# Side-chain chemistry of a minibinder against acyl carrier protein

A helical surface that mixes exposed hydrocarbon with many carboxylates poses a chemical problem: a binder must cover the nonpolar groups without stripping water from charges it cannot compensate. The acyl carrier protein of Azorhizobium caulinodans presents such a site.

Target sequence: MSDIAERVKKIVAEHLGVEPEKVTENASFIDDLGADSLDTVELVMAFEEAFNTEIPDDAAETILTVGDAIKFLEKNAG

Starting minibinder: PFPAAAAGRSPAQEREFQRMIRKAMELLAPRGLRPSRQEVIDELERLAEDPRLSPFQIVLGAIRFFLRAAQ

Predicted structure:
Amino acid sequence: MSDIAERVKKIVAEHLGVEPEKVTENASFIDDLGADSLDTVELVMAFEEAFNTEIPDDAAETILTVGDAIKFLEKNAG
Amino acid sequence: PFPAAAAGRSPAQEREFQRMIRKAMELLAPRGLRPSRQEVIDELERLAEDPRLSPFQIVLGAIRFFLRAAQ
Repeated sequence: MSDIAERVKKIVAEHLGVEPEKVTENASFIDDLGADSLDTVELVMAFEEAFNTEIPDDAAETILTVGDAIKFLEKNAG
Repeated sequence: PFPAAAAGRSPAQEREFQRMIRKAMELLAPRGLRPSRQEVIDELERLAEDPRLSPFQIVLGAIRFFLRAAQ
């Protein structure tokens, strides 16, 4: 598991208040992890800060699962 | 799509709008930005005039508006 993947999963578990074992790459924030659509705004902002990057609105809409976030951040974060 | 107030909102949609205000203010505060509740409402309503925008897009857009204005 990449360092980015581990950091993303930690952020998700902390912000959504879910058990770390539930935070799998296939897990949907809304369908599987109990987030509402507004919780995902918070997650996007947390990812931007943790990885010192900006997530454009278009890309933020495509980040629906933990894996989506990992893929975006591996591609775009330094 | 999320309707502007002028377009008419159901009670459920009005409750969602109140959550959108709270979420925007909650996320701006740790970043040192404390616009008034009315300023947040005004920007959310401006964004809601575009019928294609979801609550997610409206809230994120409003937050980014205030962040950019402070730079």

Structures and binding outcomes alike come from computational prediction, not measurement. Initially, binder helices 1 and 3 cover target L38, V41 and M45, while basic side chains pair with the surrounding acids. Each mutant is made from and compared with the template, the best design so far, and its replacements carry forward only where stated.

## 1. K23→P and I63→V

In helix 1, binder K23 lies against target L38 and pairs with D39 and E42; in helix 3, I63 contacts target M45. The modelled interface deteriorates sharply. No reliable binding mode emerges, plausibly because proline removes the charge and disrupts the helix, although valine may contribute.

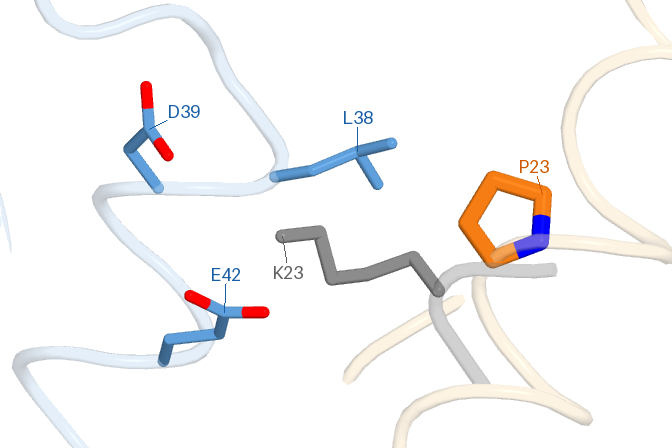
K23→P beside target L38, D39 and E42, with the old side chain gray, the new one orange and target residues blue. These views use one predicted model apiece and draw its polar contacts as dashes; the description keeps to bonds found in a majority of the models.

## 2. E43→L and G61→R

Neither binder E43, in helix 2, nor G61, in helix 3, touches the target consistently. The pair is predicted to be beneficial and enters the template. L43 makes no stable contact, while R61 takes over the salt bridge to target D57 from binder R64. This pairing may explain the gain, but neither replacement is tested alone.

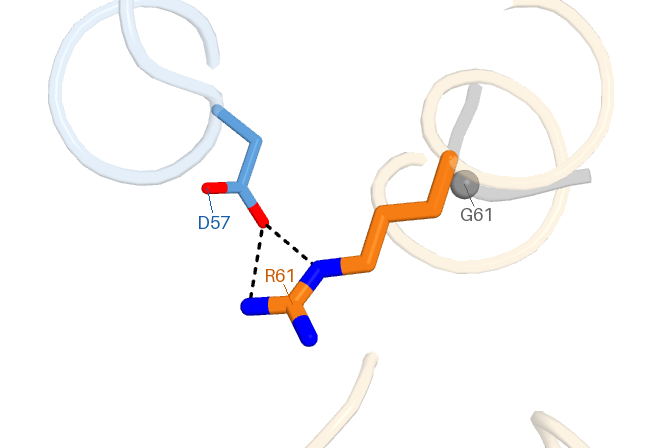
G61→R beside target D57.

## 3. R19→M, M20→I and F56→Y

Binder R19 and M20, in helix 1, now only graze target L38, while F56, in helix 3, contacts target T40, V41, A60 and E61. The mutant is expected to be a much weaker binder. It cannot be placed reliably, so lost charge and an awkwardly buried hydroxyl remain conjectures.

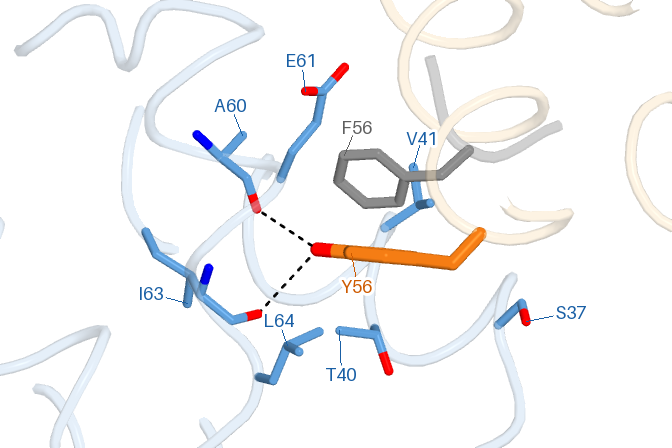
F56→Y among target T40, V41, A60 and E61.

## 4. M20→L

Binder M20 has only marginal contact with target L38. Leucine is predicted to be deleterious. It meets L38 more fully, but binder V59 and L60 leave target V41, and target E54 switches from binder R68 to R64. The branched side chain may shift how helix 3 sits.

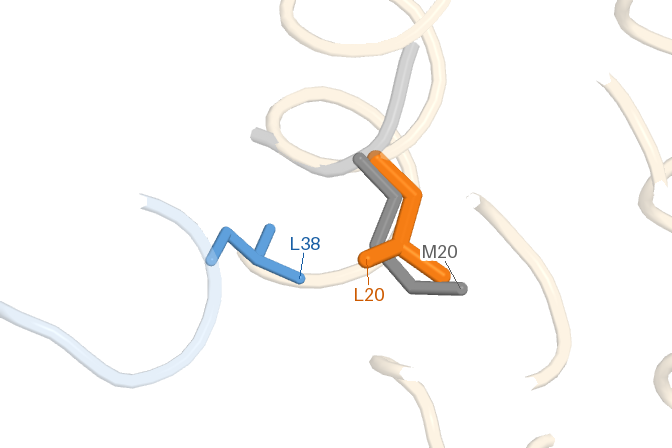
M20→L beside target L38.

## 5. R64→K

Binder R64, in helix 3, forms a salt bridge with target E48 and a hydrogen bond to the I55 backbone. The replacement is predicted to be neutral. Lysine keeps both interactions, suggesting that either cation serves, although binder R68 loses its bridge to target E54.

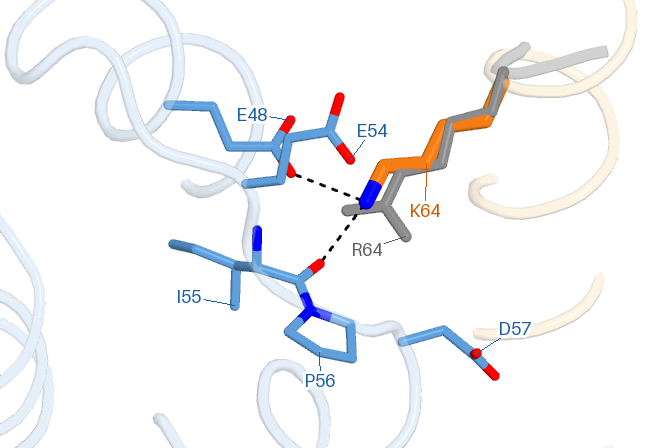
R64→K near target E48, E54 and I55.

## 6. L27→N, F56→Q and R64→K

Binder L27, in helix 1, covers target V41, E42 and M45; F56 meets target T40, V41, A60 and E61; R64 engages target E48 and I55. The modelled interface fares about the same. N27 retains little contact, but Q56 moves against target L38 and hydrogen-bonds to the S37 backbone, and binder K23 pairs with target E42. New polar interactions may offset lost packing.

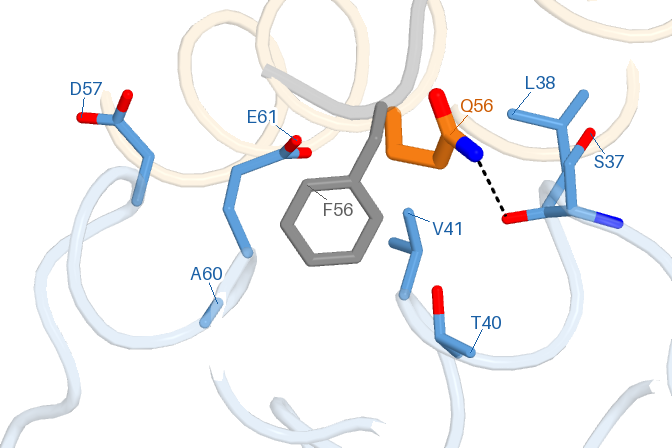
F56→Q near target S37, L38, T40 and V41.

## 7. L27→I and V59→M

Binder L27 spans target V41, E42 and M45, and V59, in helix 3, also touches V41. A slightly weaker binder is expected. M59 retains V41, but I27 misses M45, and binder L60 trades V41 for M45. The altered shapes may fit this nonpolar patch less closely.

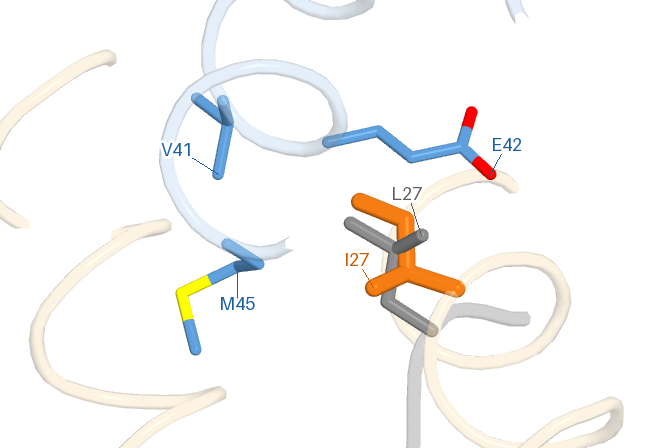
L27→I beside target V41, E42 and M45.

## 8. P55→F

Binder P55, in helix 3, brushes target L38. The modelled interface deteriorates slightly. Phenylalanine makes the same glancing contact, so the interactions offer no explanation.

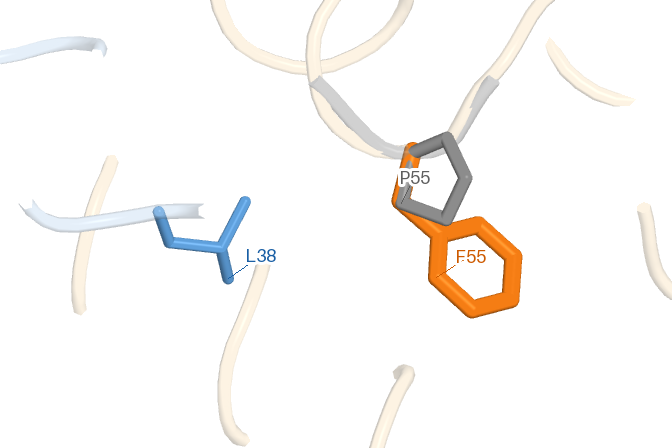
P55→F near target L38.

## 9. M20→I and F56→V

Binder M20 skims target L38, while F56 rests on target T40, V41, A60 and E61. Together the replacements are predicted to be deleterious. I20 remains peripheral, V56 keeps only V41, and binder S54 loses a hydrogen bond to target E61. Reduced coverage is a plausible cause, though the two effects are not separated.

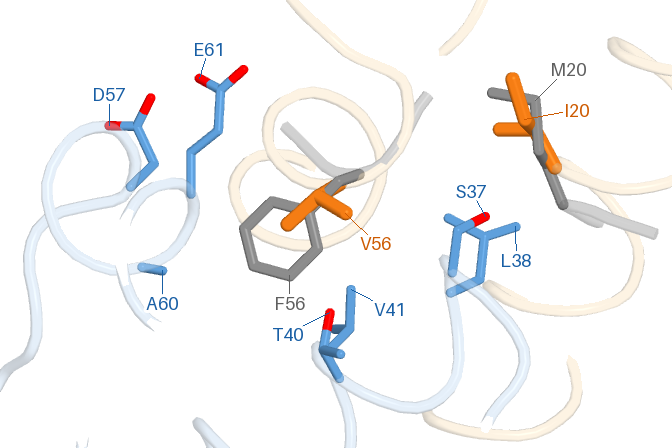
F56→V and M20→I near target L38, V41 and E61.

## 10. R19→M, L27→T and R64→W

Binder R19 grazes target L38, L27 covers target V41, E42 and M45, and R64 holds target E48 and I55. Predicted binding is far weaker. The model finds no dependable arrangement, perhaps because two cations are removed opposite an acidic surface while a bulky ring is added.

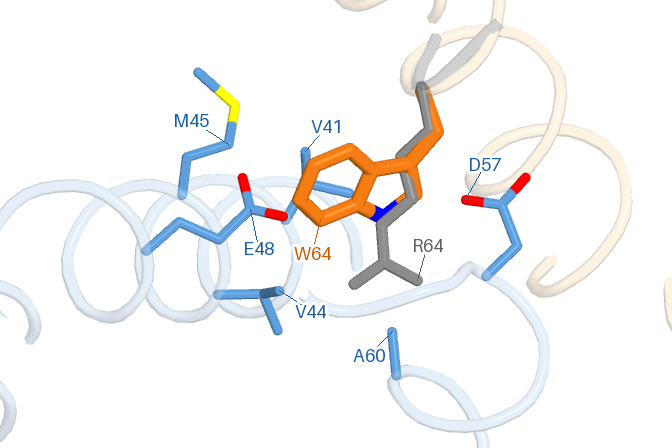
R64→W near target M45, E48 and D57, with the old binder superimposed on the new pose.

## 11. F56→Y and L60→E

Binder F56 contacts target T40, V41, A60 and E61; L60, one helical turn on, touches target V41 and D57. This combination is predicted to be strongly deleterious. No convincing complex forms. A carboxylate between valine and aspartate probably suffers desolvation and repulsion, although tyrosine, shared with mutant 3, may also be responsible.

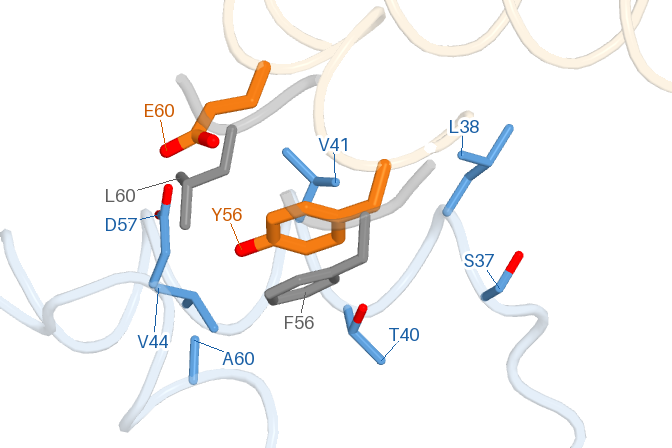
F56→Y and L60→E near target V41, V44 and D57.

## 12. V59→L and R68→K

In helix 3, binder V59 touches target V41 and R68 pairs with target E54. The modelled interface deteriorates. L59 additionally reaches target L38, but binder L27 loses V41, and K68 has no lasting partner. Lysine may be too short, or leucine may crowd its neighbours.

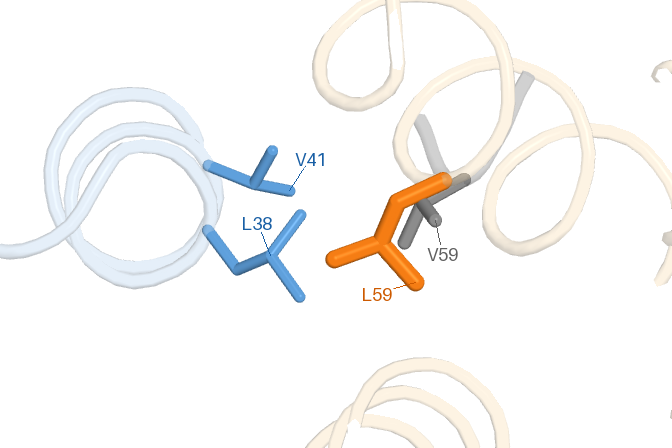
V59→L beside target L38 and V41.

## 13. R64→H

Binder R64 pairs with target E48 and hydrogen-bonds to the I55 backbone. The mutant is expected to be a stronger binder and becomes the template. Histidine hydrogen-bonds to E48 and lies against both it and target E54, while binder L60 moves from target V41 to V44. A compact polar ring apparently suits this spot better than a long cation.

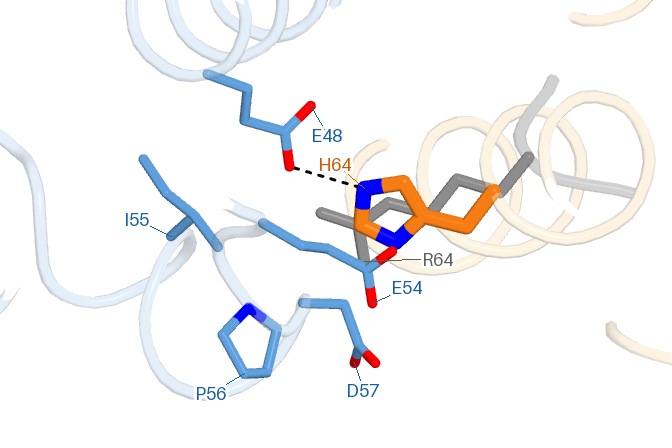
R64→H near target E48, E54 and I55.

## 14. F56→W

Binder F56 now contacts target V44 as well as T40, V41, A60 and E61. Tryptophan is predicted to be deleterious. It retains only A60 and E61, and binder R19 loses target D36 and L38. The larger ring probably cannot settle against the valines.

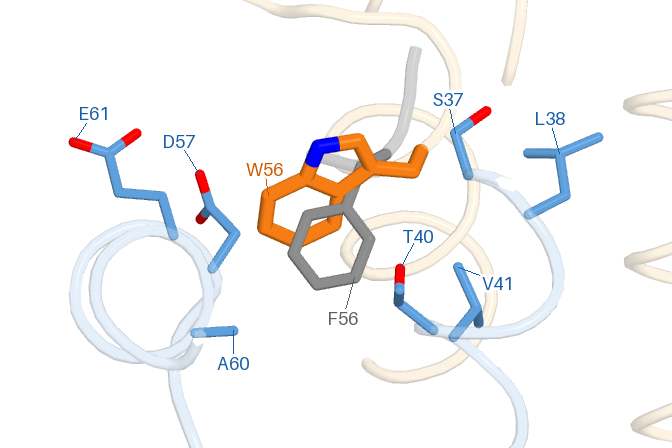
F56→W among target T40, V41, A60 and E61.

## 15. R19→L, L53→H and R68→N

In this template, binder R19 pairs with target D36 and touches L38, loop residue L53 grazes target D57, and R68 pairs with target E54. Weaker binding is expected. Both salt bridges disappear, and H53 finds no regular partner. Lost charge pairing is a likely cause, though no replacement is isolated.

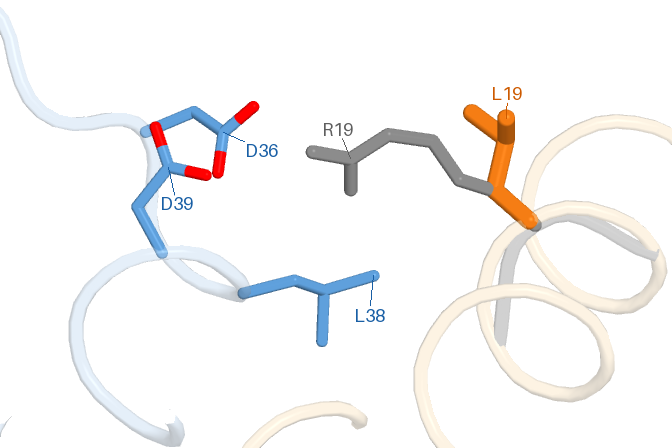
R19→L near target D36, L38 and D39.

## 16. F56→S

The ring of binder F56 covers target T40, V41, V44, A60 and E61. With serine, the modelled interface deteriorates. S56 touches only target S37, and binder S54 and Q57 lose hydrogen bonds to target E61 and D57, respectively. Serine seems to surrender packing without the compensation seen in mutant 6.

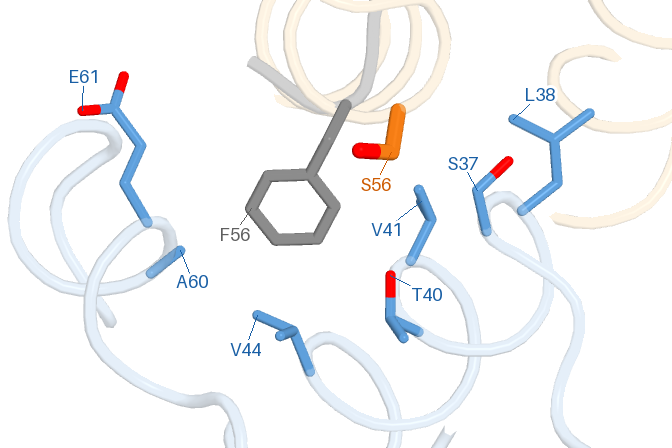
F56→S near target S37, V41, V44 and E61.

## 17. L28→A, A29→E and I63→M

Binder L28 and A29, in helix 1, have no persistent target contacts, whereas I63 meets target M45. The modelled interface improves, and all three replacements join the template. M63 keeps M45, and binder L60 regains target V41. Flexible methionine may ease packing, although A28 and E29, still outside the interface, could act indirectly.

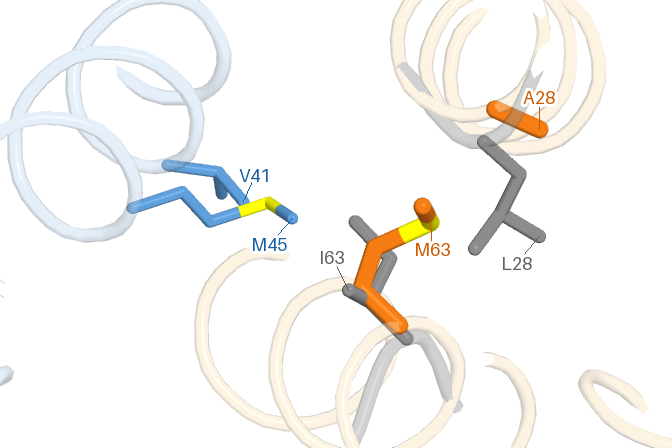
I63→M and L28→A with target V41 and M45.

## 18. Q57→S and H64→Y

In helix 3, binder Q57 rests against and hydrogen-bonds to target D57 and E61, while H64 engages target E48 and E54. The pair is predicted to be deleterious. The hydrogen bonds survive, and Y64 adds one to the target I55 backbone, but these positions stop packing against E61 and E54. Binder L27 and F56 also lose target M45 and V44, respectively, suggesting a looser fit.

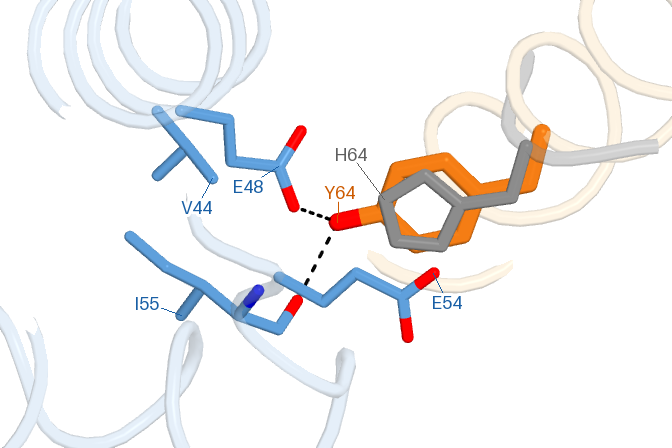
H64→Y near target V44, E48, E54 and I55.

## The final design and the target's preferences

Mutant 17 is the best design overall and is expected to be a far stronger binder than the starting design. It carries L28→A, A29→E, E43→L, G61→R, I63→M and R64→H.

Final sequence: PFPAAAAGRSPAQEREFQRMIRKAMELAEPRGLRPSRQEVIDLLERLAEDPRLSPFQIVLRAMHFFLRAAQ

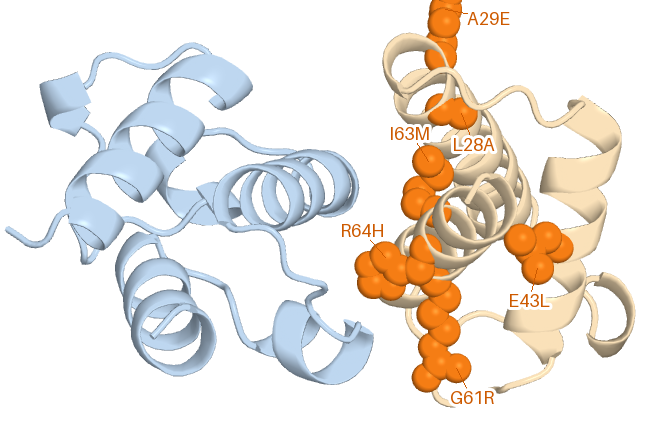
The final complex, with the target pale blue, the binder pale orange and side chains that differ from the start as orange spheres.

The predictions favor a nonpolar centre, with binder L27, F56, V59, L60 and M63 covering target V41, V44 and M45. Around it, binder R19, K23, R31, R61 and R68 pair with target D36, D39, E49, D57 and E54, respectively. Binder Q57 and H64 supply hydrogen bonds with close packing, and histidine at 64 is the only predicted gain traced to a single replacement.

Shape appears to matter alongside polarity. On the binder, methionine is preferred to leucine at 20, and phenylalanine to tryptophan or serine at 56, although Q56 is tolerated together with N27 and K64. Less certainly, since the evidence comes from combined replacements, the predictions discourage proline within helix 1, tyrosine at 56, an acid at 60 and removal of the peripheral cations.